# Mutations in a minibinder against a Clostridium response regulator

An arginine in a surface loop, followed directly by another at the start of a helix, marks this site on a response regulator transcription factor from Clostridium. Nonpolar side chains extend from this positive patch along the helix. The binder is a helical protein of 81 residues. All structures and changes in binding described here come from computation, not experiment.

Target sequence, possibly one domain of the protein: MYKSIDWSDKDVFIEKIFKNKEELLNFTRKEKEIVKEIASGLTNKEIAKKLFISEGAVKRYISSILNKTGFARRIQIAMFYLNGTVV

Starting binder: SSEEEQQRLRREIYEAMREFLEEAAKKNPGFREELEEMIETLDEIIAAAEAGEDDDEDDFDAAFVRIFLRSRDVLRRIAAA

The binder meets the target through its first and third helices. Helix 1 runs past the target's Arg73, Ile75 and Trp7. Helix 3 presents acidic residues to the target's Arg73 and Arg74, and mostly nonpolar ones to its Ile75, Ala78, Met79 and Leu82. Mutations always refer to the binder, and each mutant is built on and compared with the template, the best design so far.

## Q6K + A62S + V65I

This mutant is predicted to bind better than the starting design and becomes the template. In helix 1, Lys6 gains a backbone hydrogen bond to target Arg73. In helix 3, Ser62 adds one to the backbone of target Leu42, while the larger Ile65 stays against target Gly41, Ile75 and Ala78. Binder Asp61 also bonds to the backbone of target Arg74 and Ile75. The added hydrogen bonds may explain the gain, though no single mutation can be credited.

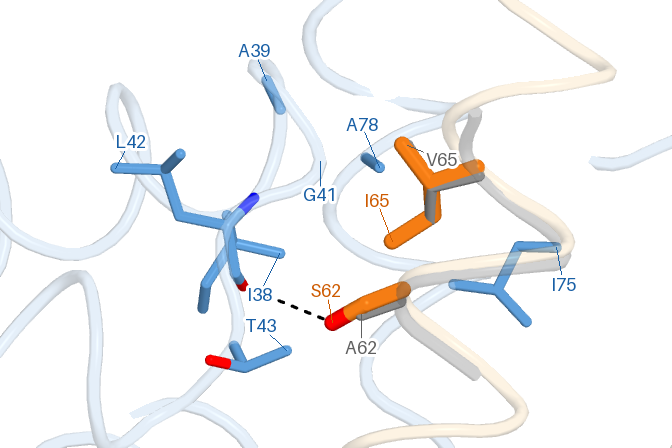
V65I and A62S near target Gly41, Leu42, Thr43, Ile75 and Ala78, with old side chains gray, new ones orange and target residues blue. Dashes in these pictures mark polar contacts in a single prediction; the text follows the consensus of the predictions, so the two can differ.

## L9V + E23R + F68Y

Together these mutations are predicted to be helpful, and all are carried forward. Tyr68 keeps the phenylalanine's contacts with target Met79 and Leu82, and its hydroxyl allows a hydrogen bond to target Asn83, a plausible source of the gain. Val9 touches target Arg73 and Gln76 as leucine did. Position 23 has no lasting contact in either form.

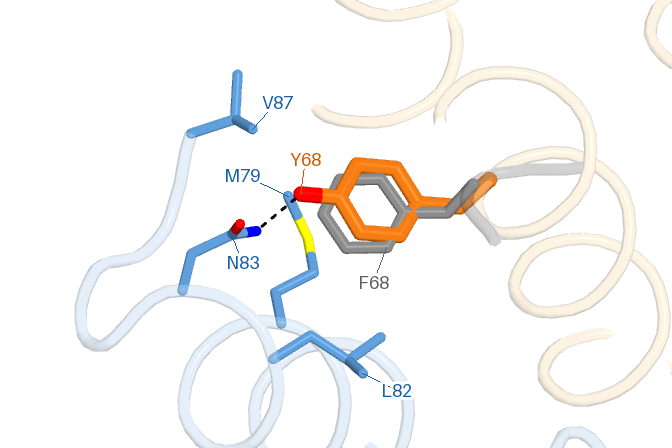
F68Y beside target Met79, Leu82 and Asn83.

## D61N + R66M

Predicted binding is far worse with this pair, and the template stands. Binder Asp61 forms a salt bridge with target Arg73, while binder Arg66 forms one with target Glu46 and hydrogen-bonds to the backbone of target Gly41. The mutant has no reliable pose, perhaps because both charges are gone.

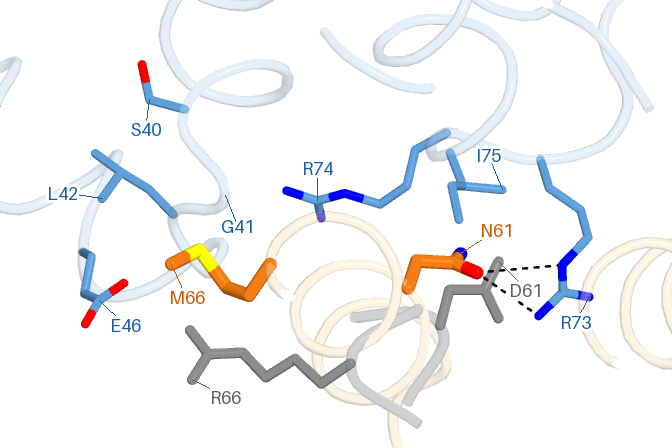
D61N and R66M with target Gly41, Glu46, Arg73 and Arg74.

## D61S + R66I

This combination is also predicted to be very harmful, and the binder cannot be placed with confidence. Serine is short and uncharged, and isoleucine has no side-chain hydrogen-bond donor, so neither could restore the salt bridges to target Arg73 and Glu46. Which loss matters more is unresolved.

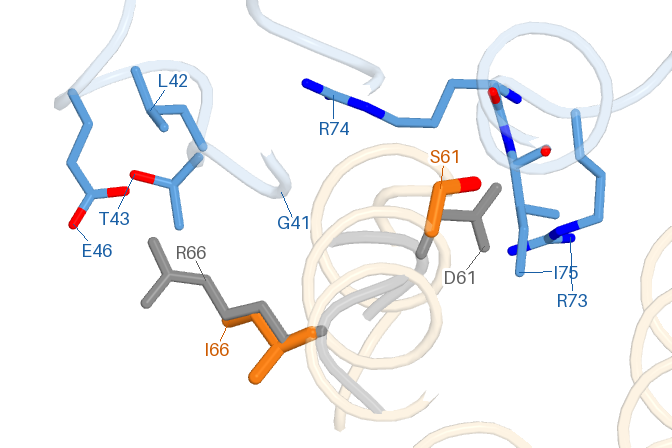
D61S and R66I laid onto the template's pose, near target Gly41, Glu46, Arg73 and Arg74.

## V9E + R10Y + Y68I

The mutant is predicted to bind much worse. Ile68 touches target Ile75 and Met79 but gives up the tyrosine's hold on target Leu82 and Asn83. The pose moves, and binder Lys6 and Asp61 lose their backbone-mediated hydrogen bonds. Glu9 gains a bond to target Gln76 and Tyr10 removes a positive charge beside target Arg73, but these apparently do not compensate.

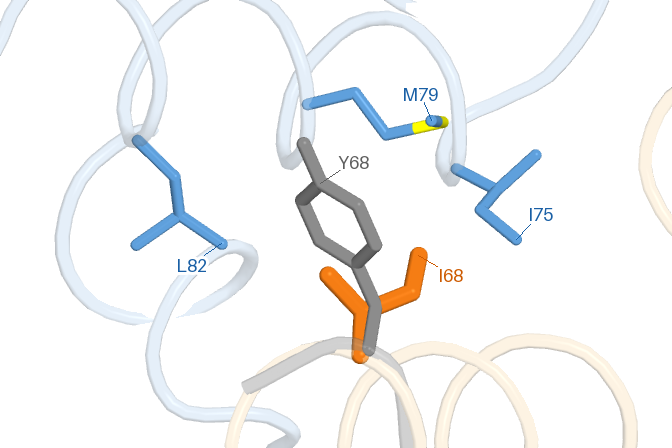
Y68I near target Ile75, Met79 and Leu82, with the old binder laid onto the new pose.

## S62K + I65L

A large loss of binding is predicted here. Lys62 lacks the serine's hydrogen bond to the backbone of target Leu42, and Leu65 no longer reaches target Arg74. As the binder shifts, its Asp58 loses a hydrogen bond to target Asn44 and its Arg66 leaves target Gly41. This stretch of helix 3 may fit too closely to accept a longer or differently branched side chain.

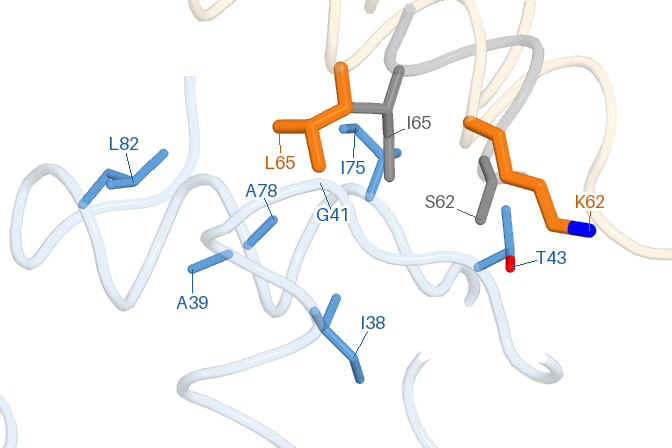
I65L and S62K near target Gly41, Thr43, Ile75 and Ala78.

## D61E + D73R

These mutations are predicted to weaken binding. Glu61 preserves the salt bridge with target Arg73 but loses the aspartate's hydrogen bond to the backbone of target Arg74. The binder's own position 73 makes no persistent contact before or after. Side-chain length may therefore matter at 61, although an indirect effect of D73R is possible.

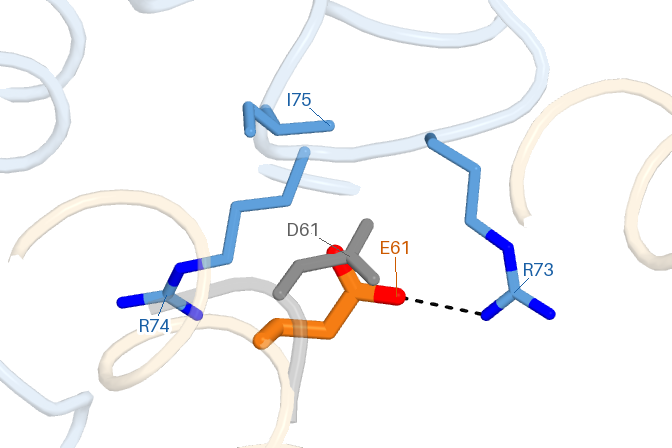
D61E beside target Arg73, Arg74 and Ile75, with the old binder laid onto the new pose.

## E5Q + I65Y + R66Q

This mutant is predicted to bind far worse and yields no dependable pose. A tyrosine may be too bulky for the space that Ile65 fills between target Gly41, Ile75 and Ala78. Gln66 cannot form a salt bridge with target Glu46, and Gln5 alters a residue resting against target Ala72.

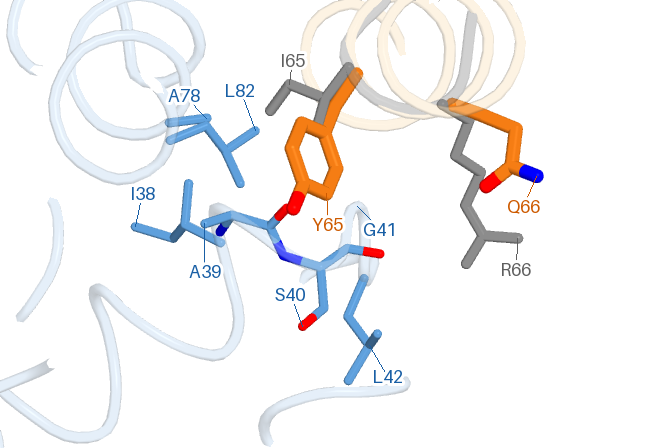
I65Y and R66Q laid onto the template's pose, near target Ala39, Gly41 and Ala78.

## E5M + R72W

The pair is predicted to be harmful. Trp72 reaches target Trp7 and Val87 but loses the arginine's hydrogen bond to target Asn83, and Met5 only grazes target Ala72. The added nonpolar contact does not seem to repay these losses.

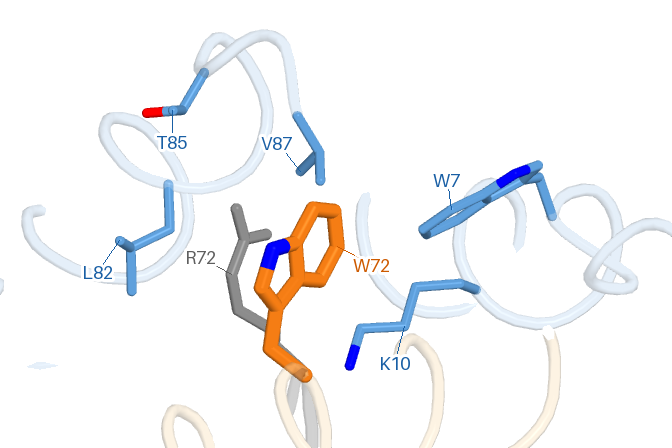
R72W near target Trp7, Leu82 and Val87, with the old binder laid onto the new pose.

## E4A + D59V + I67L

These mutations are predicted to be harmless but bring no clear gain, so they are not kept. Positions 4 and 67 have no stable target contact, and Val59 touches target Thr43 more lightly than aspartate did. The pose shifts, with binder Arg72 trading its hydrogen bond to target Asn83 for one to the backbone of target Leu82.

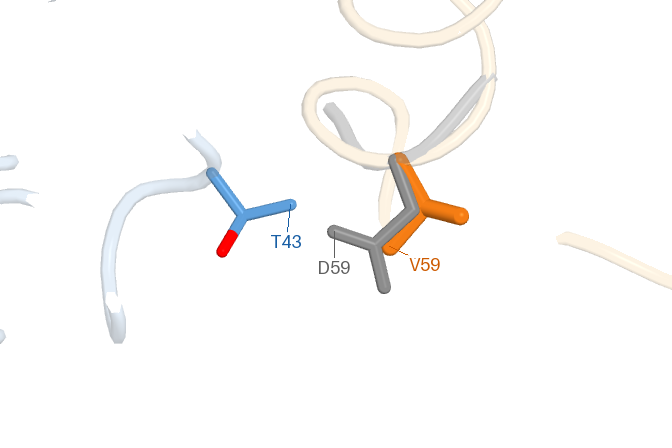
D59V beside target Thr43, with the old binder laid onto the new pose.

## K6W + R66Y

Binding is predicted to be much worse, with no trustworthy pose. Trp6 brings a large ring to where the binder's backbone bonds to target Arg73. Tyr66 removes the charge facing target Glu46. Loss of binder Arg66 is common to every mutant that has lacked a pose so far, which suggests it is an anchor.

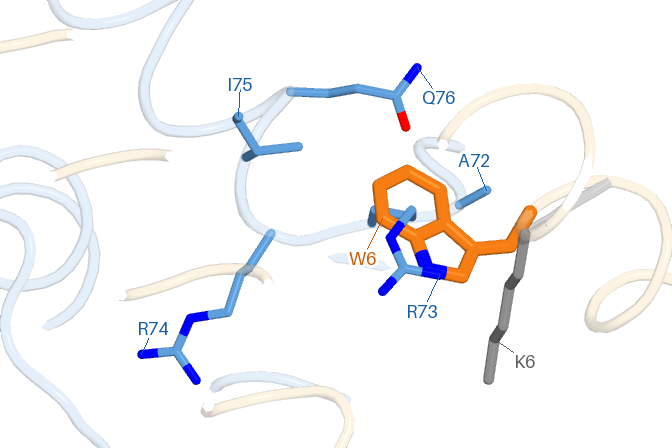
K6W laid onto the template's pose, near target Ala72, Arg73 and Gln76.

## E57I + D58Q

This mutant is predicted to bind worse. Gln58 stays against target Asn44 and Arg74 but loses the hydrogen bond to the former and the salt bridge to the latter, and the pose moves. Position 57 only brushes target Arg73 either way. Removing acidic residues beside the target's arginines is a likely cause.

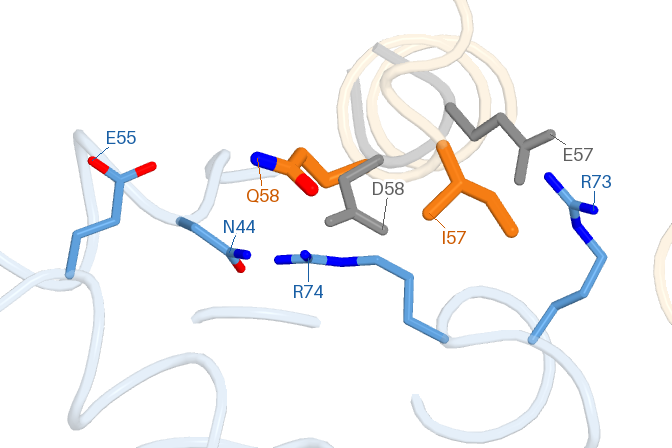
D58Q and E57I near target Asn44, Arg73 and Arg74, with the old binder laid onto the new pose.

## V9Y + D58E + D59T

The combination is predicted to be strongly harmful. Glu58 retains the salt bridge to target Arg74 and bonds to target Asn44, so its contacts do not explain the decline. Thr59 leaves target Thr43, and Tyr9 exchanges target Gln76 for Ile75. In the shifted pose, binder Glu5 and Lys6 lose their contacts with the target's Ala72–Arg73 loop, possibly displaced by the larger Tyr9.

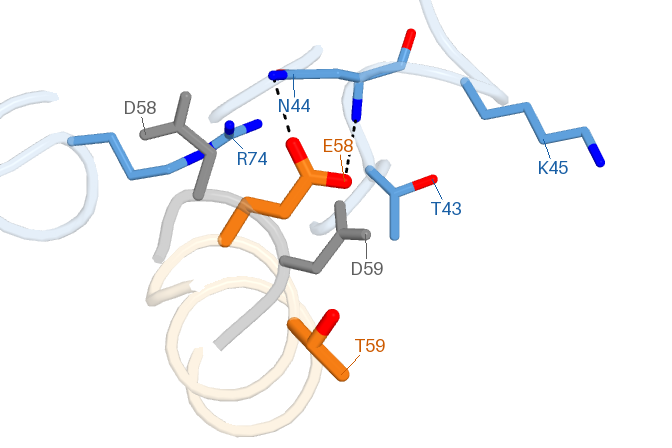
D58E and D59T near target Thr43, Asn44 and Arg74.

## V9I + D58N + R66I

Far weaker binding is predicted, and the complex has no well-defined pose. Asn58 and Ile66 remove the charges paired with target Arg74 and Glu46, which may be sufficient explanation. Any effect of the slightly larger Ile9 beside target Arg73 and Gln76 is masked.

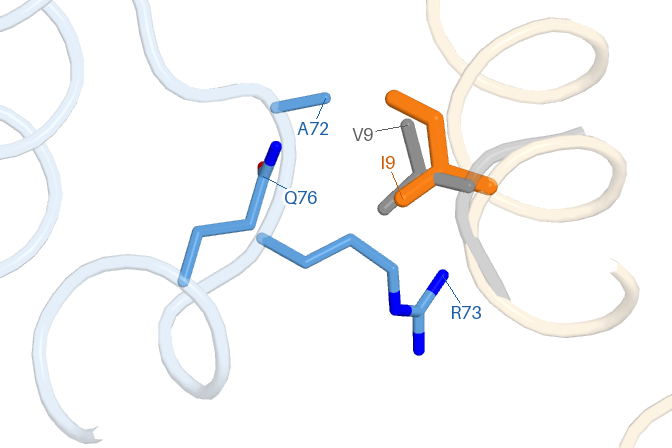
V9I laid onto the template's pose, near target Ala72, Arg73 and Gln76.

## R10A + D59V

This mutant is predicted to bind better and becomes the template. Ala10 removes a positive charge lying close to target Arg73, while Val59 makes only faint contact with target Thr43. Binder Asp58 now bonds to the backbone of target Asn44, and binder Asp61 loses its bond to the backbone of target Arg74. Since D59V appeared earlier in a neutral mutant, relief of repulsion by R10A is the likelier explanation, although it is not tested alone.

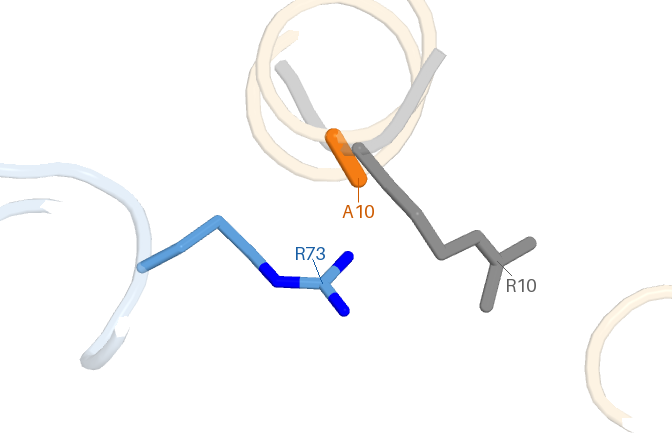
R10A beside target Arg73.

## Y14F + F20V + G52A

Predicted binding is about the same, and the template is retained. Phe14 sits more closely against target Ile75 than tyrosine did, Val20 still touches target Trp7, and Ala52 lies in a loop without steady target contact. An aromatic ring seems dispensable at position 20, unless its loss is offset at 14.

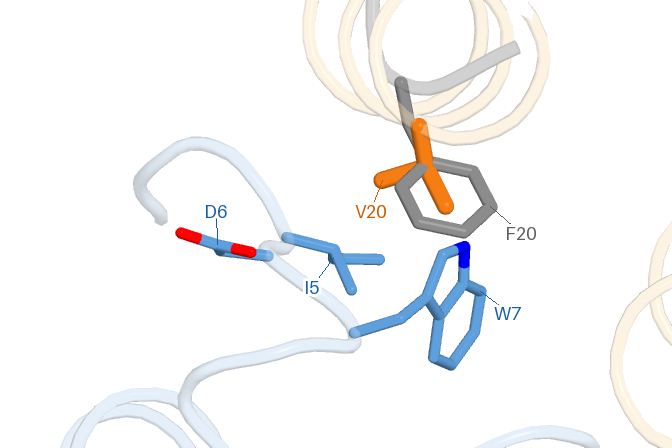
F20V near target Ile5, Asp6 and Trp7.

## Q7L + V9L + D61Y

These mutations are predicted to make binding much worse. Tyr61 lies against target Arg73, Arg74 and Ile75 but cannot form the aspartate's salt bridge. Leu9 loses target Ala72, Leu7 makes no lasting contact, and binder Lys6 detaches from the target loop. Both the lost charge and the disturbed helix 1 may contribute.

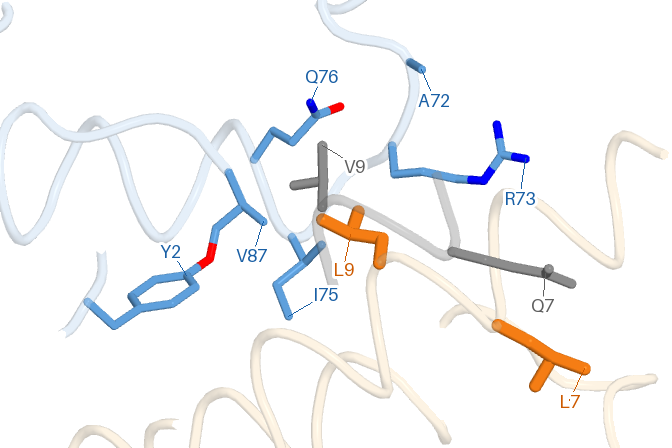
V9L and Q7L near target Ala72, Arg73 and Gln76.

## A16F + D58E + I65M

The mutant is predicted to bind far worse despite several new contacts. Phe16 reaches target Tyr2, and Glu58 adds a hydrogen bond to target Asn44. However, Met65 trades target Ile75 for Leu82, and binder Glu57 loses its salt bridge with target Arg73. A flexible methionine may fill the central space less well than isoleucine, but the contacts do not settle the cause.

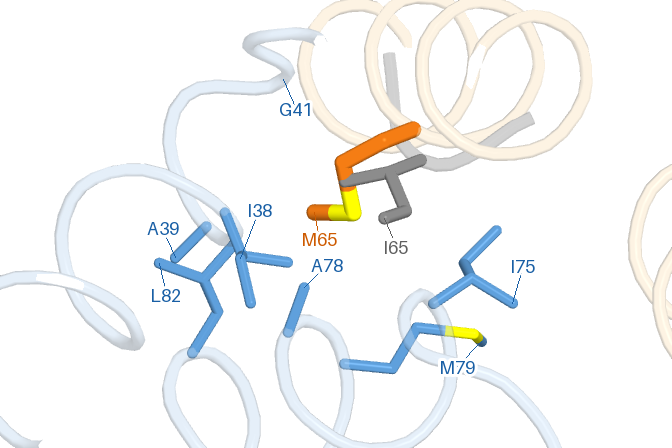
I65M among target Gly41, Ile75, Ala78 and Leu82.

## F20I + D58H + D61Y

This set is predicted to be very harmful and leaves the binder's placement uncertain. His58 and Tyr61 put rings in place of the aspartates facing target Asn44, Arg73 and Arg74. They are more likely responsible than Ile20, since valine was tolerated at that position beside target Trp7.

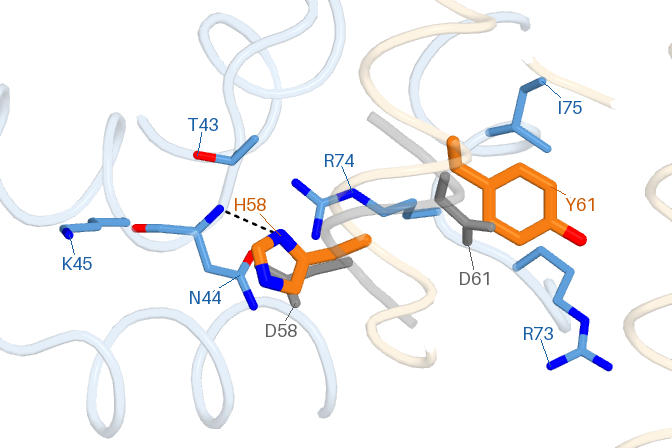
D58H and D61Y near target Asn44, Arg73 and Arg74.

## The final design and the preferences of the site

The best design carries Q6K + L9V + R10A + E23R + D59V + A62S + V65I + F68Y. It has a confidently modelled interface and is predicted to bind far better than the starting design.

Final binder: SSEEEKQRVAREIYEAMREFLERAAKKNPGFREELEEMIETLDEIIAAAEAGEDDDEDVFDSAFIRIYLRSRDVLRRIAAA

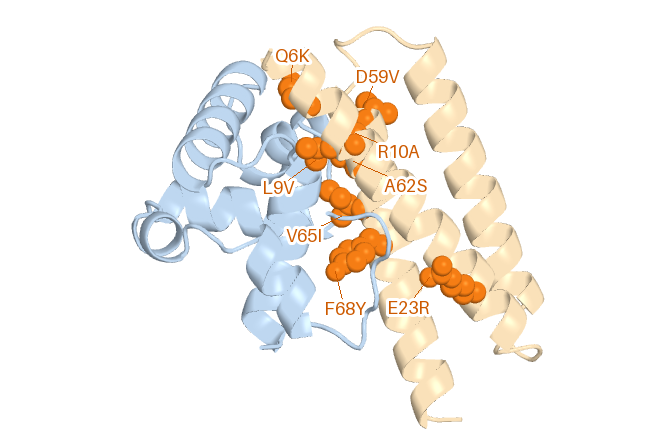
The final complex, with the target pale blue, the binder pale orange and side chains that differ from the start as orange spheres.

Because mutations were made in groups, the preferences at individual positions are inferences. The predictions favor complementary charges along helix 3: binder Glu57, Asp58 and Asp61 facing the target's arginine pair and Asn44, and binder Arg66 facing target Glu46 and the Gly41 backbone. Every mutant replacing Asp58, Asp61 or Arg66 is predicted to bind worse, even when glutamate preserves the acidic charge.

On the nonpolar surface, the predictions favor a compact, branched Ile65 against target Gly41, Ile75 and Ala78, with a small residue such as serine at 62. Binder Ile13, Phe64 and Leu69 cover target Ile75 and Leu82, and binder Met17, Phe20 and Leu75 meet target Trp7, though most of these are not varied. Binder Tyr68 supplies a ring for target Met79 and Leu82 and, like binder Arg72, a hydrogen bond to target Asn83.

In helix 1, small side chains at 9 and 10 appear to suit the target loop, where the backbone of binder Lys6 bonds to target Arg73. The predictions argue against a positive charge at binder position 10, bulky residues at 9, 62 or 65, and exchanging the salt bridges for extra nonpolar contact.